# Side chains at the interface of a HypC minibinder

The target is HypC from Corynebacterium, a small protein involved in hydrogenase maturation. Its binding site combines loops and strand surface, offering aromatic rings, prolines and exposed backbone to a helical binder of 90 residues.

Target sequence: MCVGVPGKILSLTATDSPLPMAIIDMAGTTRQCCIAYTPEVTVGDWVLIQNGFAHSVLSEQDAAQALTAIAELRLLEQGNPAPQQPAAPPPTGINTALSERL

Starting binder sequence: HLKRLRRRRKLREAKRFMRENRAKIRRLKRALRKAGDHENLSTLTIMESDGLEVIRYLEADGARSERLYRFVVFIMKALARFIRYLEANQ

Co-folded model of the target and the binder:
Amino acid sequence: MCVGVPGKILSLTATDSPLPMAIIDMAGTTRQCCIAYTPEVTVGDWVLIQNGFAHSVLSEQDAAQALTAIAELRLLEQGNPAPQQPAAPPPTGINTALSERL
Amino acid sequence: HLKRLRRRRKLREAKRFMRENRAKIRRLKRALRKAGDHENLSTLTIMESDGLEVIRYLEADGARSERLYRFVVFIMKALARFIRYLEANQ
């Protein structure tokens, strides 16, 4: 089950494309997402992002609440050494022959 | 009430669209996989899944939600546009 992450629209790109895109700020990280589902967005809007697509436009209040909730979950998880990301993808360099079969 | 009837009609149209395009989407995925175009393959897979999922939610809601209805409309338009783009670039 995917949980949406809030992001703020910094700029719009490829607006004539079948996959119009936006550059977004996700908690200090600049990312790209597709805005094909939310064609009304403009710079400064907050969106909820799942699987690289903006799914809804959030009010500033809703975005702040979502960011607060995410921060609180991260604090609760810090009962252990920072649970960074889920397990990193396995390194592929040592088995080059397997990697090249893709 | 009249808005709900409009939404039910659109729900039926969206379901028909997904049914009628199932074979085409499958064929496009195979062509994209063979060509090694993993970005468009992933995108098409995600959009198909999103379309089917939101149709299920709107149907379970009895087409009452204007928000879900608008989402169905936008996803179907985006998917149709992307399918046409992929076909033009075969």
């Amino acid at each position: 089950m995917c949980v949406g992450v809030p992001g703020k629209i910094l700029s719009l790109t490829a607006t004539d494309s079948p996959l119009p895109m936006a550059i977004i700020d996700m908690a200090g990280t600049t990312r790209q997402c597709c805005i094909a589902y939310t064609p009304e967005v403009t710079v400064g809007d907050w969106v909820l992002i799942q699987n690289g697509f903006a799914h809804s436009v959030l009010s500033e209040q809703d975005a702040a609440q979502a960011l607060t909730a995410i921060a609180e979950l991260r604090l609760l998880e810090q009962g252990n050494p920072a649970p960074q990301q889920p397990a990193a993808p396995p390194p592929t360099g040592i088995n080059t022959a397997l990697s090249e079969r893709l | 009430h009249l808005k709900r009837l409009r939404r039910r009609r659109k729900l039926r149209e969206a379901k028909r669209f997904m049914r009628e395009n199932r074979a085409k989407i499958r064929r496009l995925k195979r062509a994209l996989r063979k060509a090694g175009d993993h970005e468009n393959l992933s995108t098409l897979t995600i959009m198909e899944s999103d379309g089917l999922e939101v149709i299920r939610y709107l149907e379970a809601d009895g087409a009452r939600s204007e928000r879900l209805y608008r989402f169905v409309v936008f996803i179907m338009k985006a998917l149709a546009r992307f399918i046409r783009y992929l076909e033009a670039n075969q």

Every structure and binding effect described here is computed, and none is measured.

In the starting model, the binder's second and third helices face the target. Binder residues D50, F71, F74, I75 and A78 gather around target Y37, while R81, F82 and Y85 meet the target loop running from D16 to L19. Binder T43 also touches that loop, and I46 and M47 lie against target F53. Each mutant is compared with the parent sequence, meaning the best binder up to that point, and all substitutions are in the binder.

## The third helix and the target loops

Claim: the A78→I mutant is a better binder than the parent sequence. Agree or disagree?

Prediction: Disagree; it is expected to bind worse. In the parent, A78 on the third helix fits against target A36 and Y37. The mutant cannot be placed reliably on the target, so its contacts are unknown. A reasonable inference is that a space suited to a methyl group is too tight for branched isoleucine.

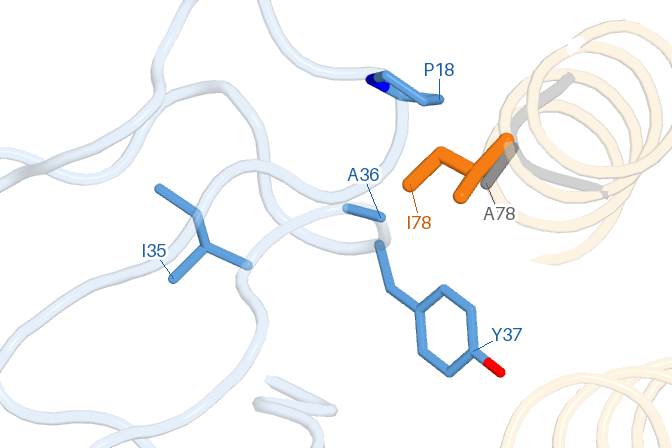
A78→I is laid onto the parent's pose near target P18, I35, A36 and Y37, with the old side chain gray, the new one orange and target residues blue. These views use one predicted model apiece and draw its polar contacts as dashes; some don't hold up in repeat predictions, and the text doesn't count them.

Is binding to the target preserved in the R81→N mutant?

Prediction: No, predicted binding is greatly reduced. Binder R81, on the third helix, hydrogen-bonds to the backbone of target D16 and S17 and rests against P18. With asparagine, no dependable bound arrangement emerges. An amide can donate hydrogen bonds too, but it probably lacks the reach to replace arginine's long, charged side chain.

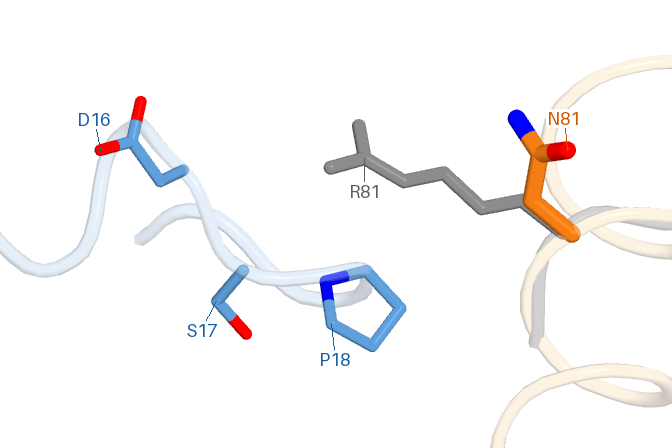
R81→N is overlaid on the parent's pose beside target D16, S17 and P18.

Does M47→W/R81→S improve complementarity at the interface with the target?

Prediction: No, modelled binding worsens sharply. The parent's M47, on the second helix, touches target F53, but the mutant's placement is too uncertain to show what either new residue does. Serine is probably too short for the backbone bonds of binder R81, which could explain the loss. The effect of the bulky tryptophan cannot be separated from it.

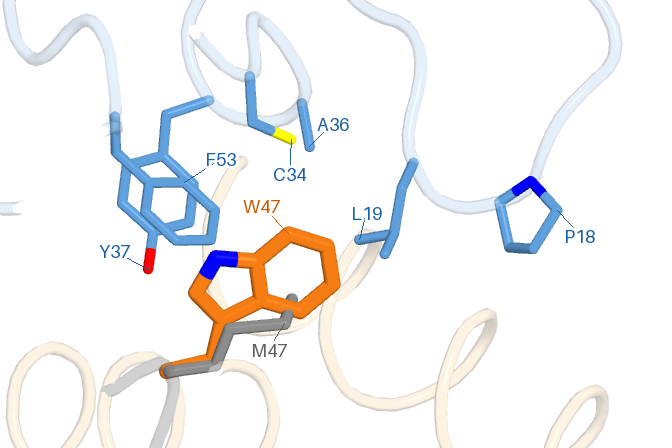
M47→W is superimposed on the parent's pose among target P18, L19, C34, A36, Y37 and F53.

Would you expect Y85→F to loosen this binder's hold on the target?

Prediction: No, it tightens the computed hold. Near the end of the third helix, either ring lies against target P18, although the binder shifts its position. Aromatic faces pair well with proline, and the tyrosine hydroxyl had no hydrogen bond to the target, so removing it may make the ring easier to bury. F85 joins the parent sequence.

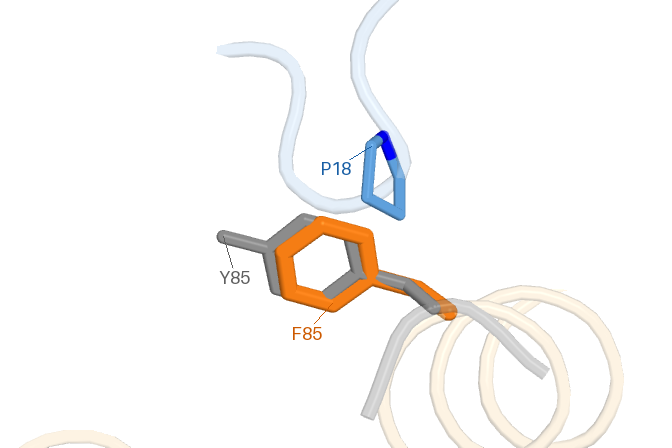
Y85→F is shown next to target P18.

## Around target Y37 and H55, and the periphery

Claim: the F71→K mutant binds better than the parent sequence. Agree or disagree?

Prediction: Agree, it is predicted to bind far better. On the third helix, F71 touched target Y37 and H55. Lysine gives up Y37 but stays against H55 and hydrogen-bonds to it. As the binder resettles, its M47 reaches target L19 and its A78 leaves target A36. The histidine appears to suit a flexible partner with a polar tip better than a rigid hydrophobic ring. K71 is carried forward.

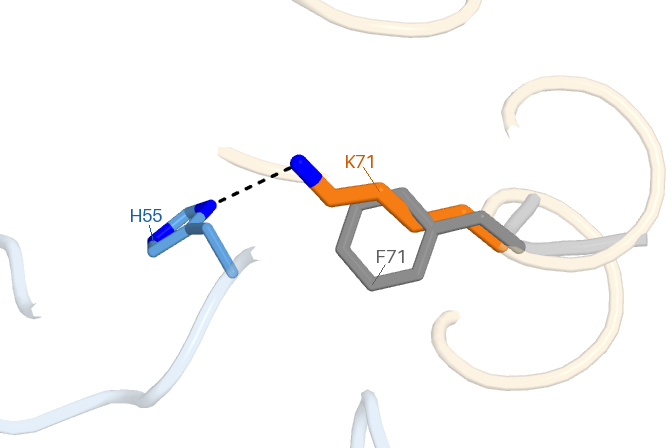
F71→K appears beside target H55, with the old binder laid onto the new pose.

Is binding preserved in the I75→Q mutant?

Prediction: Yes, it is essentially preserved in the model. Glutamine, like isoleucine, meets target Y37 from the third helix, presumably through its methylene groups. The binder moves, regaining the contact of A78 with target A36 and losing one that the parent's D50 makes with target H55. These changes may offset each other, and I75 stays.

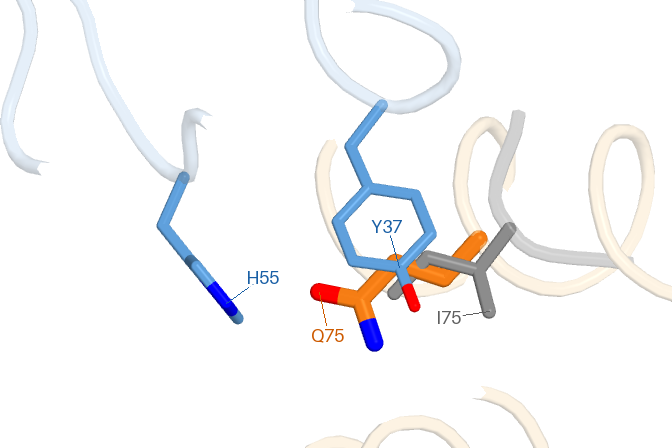
I75→Q is shown with target Y37 and H55.

Does N89→E improve the fit to the target?

Prediction: No, computed binding is about unchanged. Position 89 sits at the end of the binder's third helix, where neither residue makes a lasting contact with the target. The added charge apparently has no partner, and the substitution is not kept.

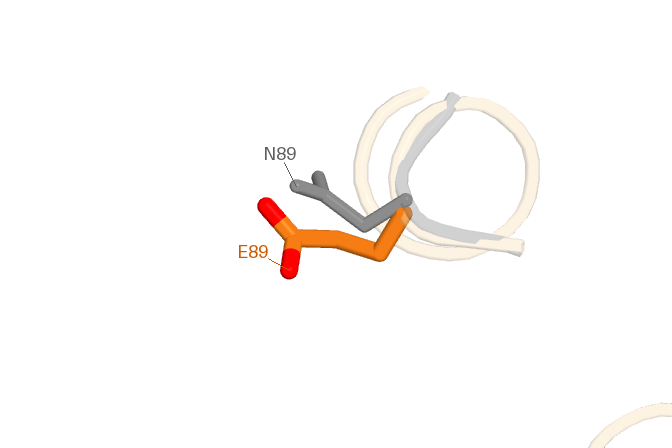
N89→E is shown with the old binder laid onto the new pose and no target residue near enough to draw.

Would you expect F74→Y to loosen the binder's hold?

Prediction: No, the predicted hold is much the same. Both rings reach target Y37 and P39 from the third helix, and the new hydroxyl finds no hydrogen bond across the interface. In the shifted complex, binder Y57 touches target M1 and binder A78 touches target A36, while binder M47 leaves target L19. With no net gain, the parent keeps F74.

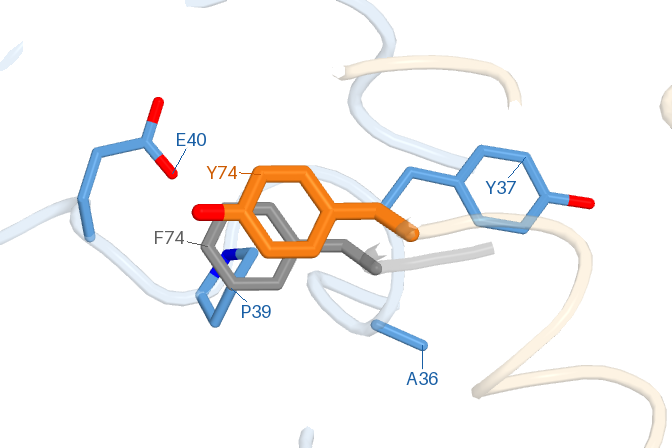
F74→Y is shown among target A36, Y37, P39 and E40.

## Across the binder's helices

Claim: the T43→Y mutant is a better binder than the parent sequence. Agree or disagree?

Prediction: Disagree; the two are modelled as about equal. T43 on the second helix touches target L19. Tyrosine keeps that contact and extends to target M21 and F53, and binder A78 regains target A36. The contacts do not explain why this broader footprint brings no benefit. T43 is retained.

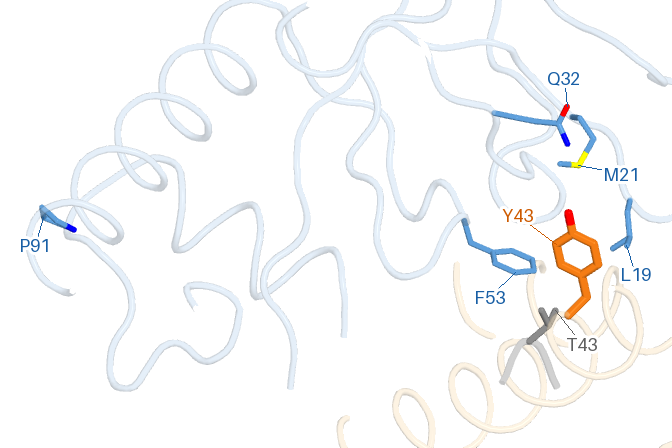
T43→Y is shown with target L19, M21, Q32, F53 and P91.

Does the I75→W/R81→V mutant preserve binding to the target?

Prediction: No, expected binding falls steeply. In the parent, I75 touches target Y37 and R81 bonds to the backbone of target D16 and S17, whereas the mutant has no convincing docked position. Valine's side chain cannot form hydrogen bonds, making it the likelier cause, though crowding by tryptophan is not excluded.

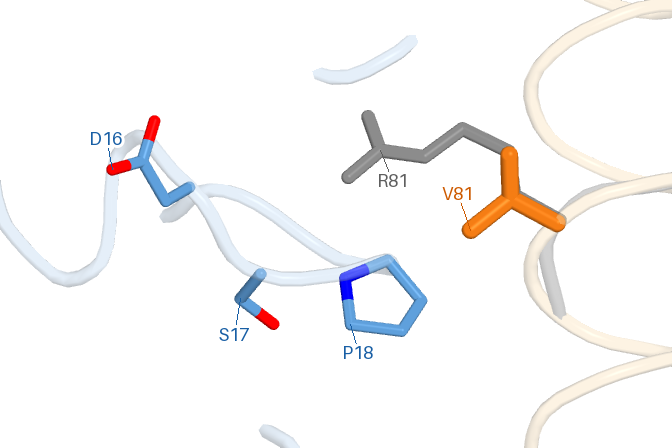
R81→V is laid onto the parent's pose near target D16, S17 and P18.

Does D50→N improve complementarity at the interface?

Prediction: No, predicted binding worsens. From the second helix, D50 hydrogen-bonds to target Y37 and lies against both Y37 and H55. Asparagine keeps the Y37 interactions but loses H55 as the binder shifts. Since the two side chains are similar in shape, the negative charge probably matters, perhaps by making a stronger acceptor for the tyrosine hydroxyl.

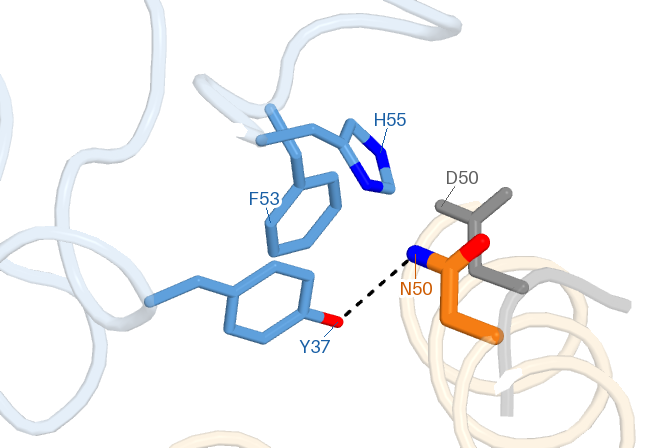
D50→N is shown beside target Y37, F53 and H55.

Would A35→E loosen the binder's hold on the target?

Prediction: No, the modelled hold is essentially unchanged. Position 35 lies on the binder's first helix, and although the binder's placement changes, neither alanine nor glutamate consistently touches the target. The parent keeps A35.

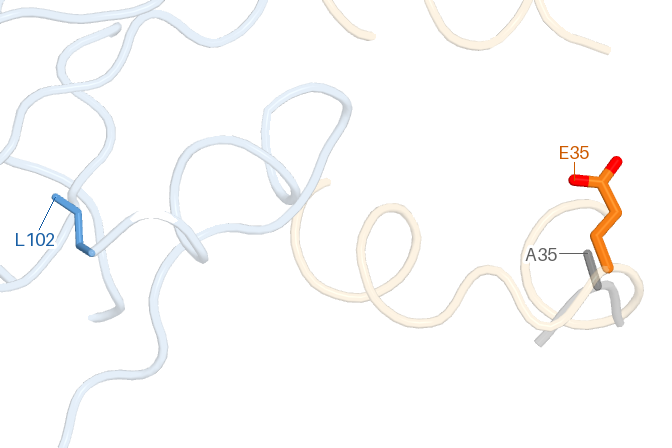
A35→E is shown with target L102.

Claim: the D50→T/N89→Q mutant outperforms the parent sequence. Agree or disagree?

Prediction: Disagree; it is computed to bind far worse. The parent's D50 engages target Y37 and H55, while the mutant yields no trustworthy complex. Threonine is uncharged and branches close to the backbone, so it may fail to reach the tyrosine hydroxyl. Binder position 89 lacked a target contact and tolerated glutamate, which points toward position 50, although this pair does not isolate it.

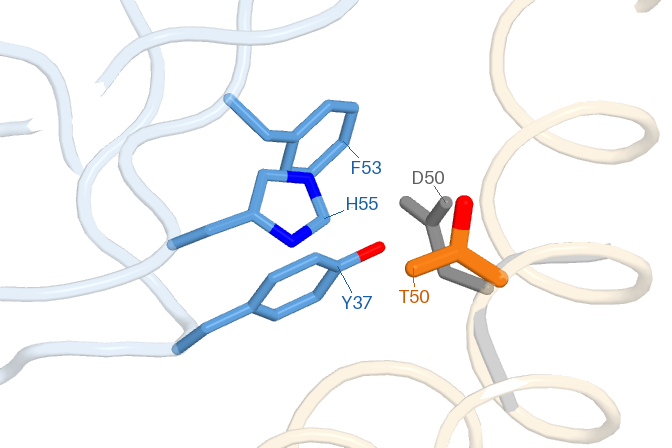
D50→T is overlaid on the parent's pose near target Y37, F53 and H55.

Is binding preserved in the R81→F mutant?

Prediction: No, it is predicted to be much weaker. The mutant's position on the target is unresolved. Phenylalanine might cover target P18 as arginine did, but it cannot donate hydrogen bonds to the backbone of D16 and S17. Bulk alone therefore seems insufficient here.

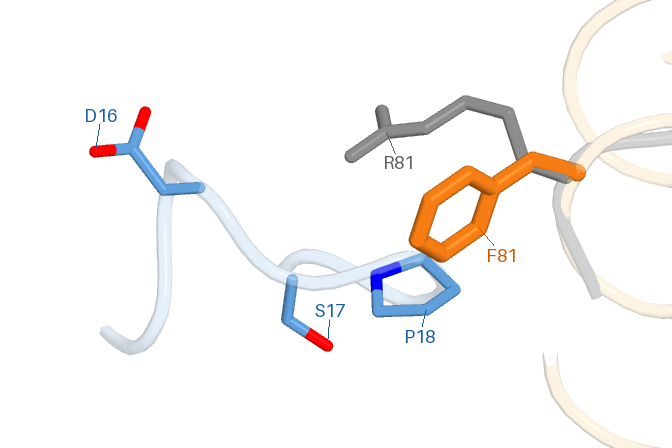
R81→F is superimposed on the parent's pose beside target D16, S17 and P18.

## The second helix and the neighbors of target Y37

Does S49→E/I75→Y improve complementarity with the target?

Prediction: No, modelled binding stays about level. Position 49 on the second helix makes no persistent target contact as either residue. Binder Y75 keeps isoleucine's contact with target Y37 and also touches and hydrogen-bonds to H55, but binder K71 loses its hold on that histidine. The accompanying shift brings binder A78 to target A36 and takes binder M47 off target L19. One histidine partner seems simply to replace another, and neither substitution is kept.

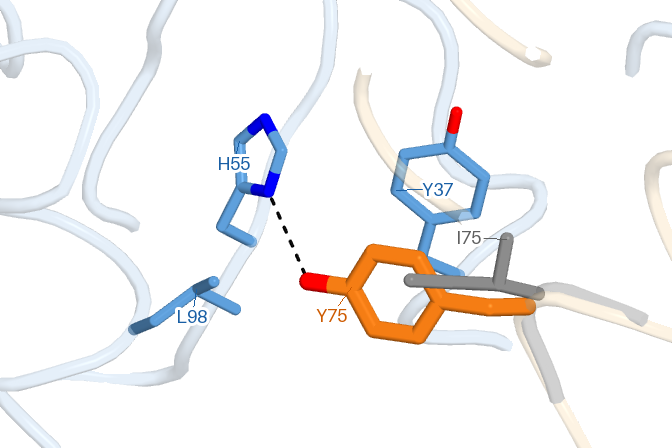
I75→Y appears with target Y37, H55 and L98, with the old binder laid onto the new pose.

Would you expect Y57→R/F74→I to loosen this binder's hold on the target?

Prediction: No, the predicted hold tightens. Y57 on the second helix had no stable target contact, whereas arginine hydrogen-bonds to the backbone of S99, E100 and L102 at the target's C-terminus. Binder I74 touches target Y37 and P39, as phenylalanine did. The binder repositions, and its R67 and K71 gain bonds to the backbone of target R101 and L102, respectively. Binder M47 leaves target L19, and binder D50 leaves target H55.

The end of a helix exposes carbonyl groups that suit positively charged donors, so arginine offers a plausible explanation. Neither substitution is tested alone, however, so the credit belongs to the pair, and both are kept.

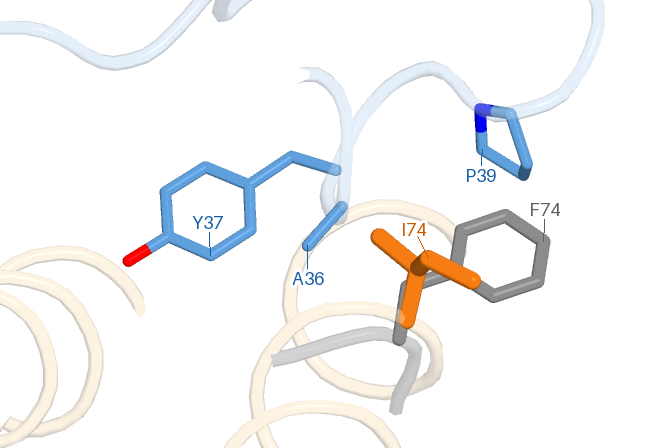
F74→I appears near target A36, Y37 and P39, with the old binder laid onto the new pose.

## The whole interface

The best design carries Y57→R/F71→K/F74→I/Y85→F. It is predicted to bind far better than the starting binder, and its interface is modelled with confidence.

Final binder sequence: HLKRLRRRRKLREAKRFMRENRAKIRRLKRALRKAGDHENLSTLTIMESDGLEVIRRLEADGARSERLYRKVVIIMKALARFIRFLEANQ

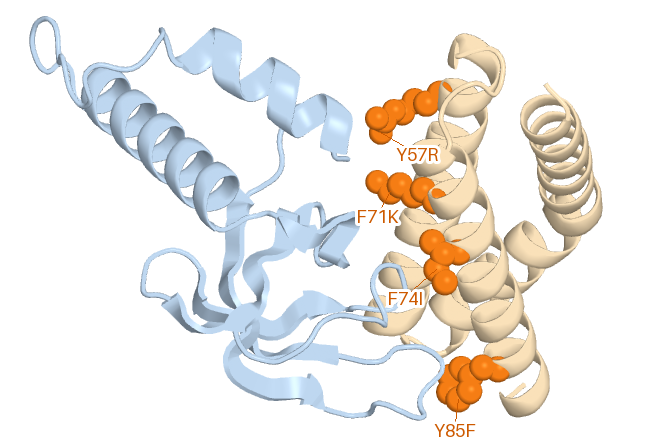
The final complex shows the target in pale blue and the binder in pale orange, with side chains that differ from the start as orange spheres.

The predictions favor a binder that surrounds target Y37 and anchors itself with hydrogen bonds on either side. At the center, they favor aspartate at binder position 50 and a small residue at 78. Binder positions 74 and 75 are more permissive, with several side chains maintaining contact with target Y37. Along the target's D16 to L19 loop, the preference is for arginine at binder position 81 and phenylalanine at 85. Toward target H55 and the C-terminus, it is for long, positively charged donors: binder K71, supported by R67 and by R57, the last tested only together with I74.

The same predictions argue against replacing binder R81, removing the charge of D50 or putting a bulky branched residue at 78. They show no clear reward for adding glutamate away from the interface, enlarging binder T43 to tyrosine, or giving target H55 a new partner at the expense of the one it has.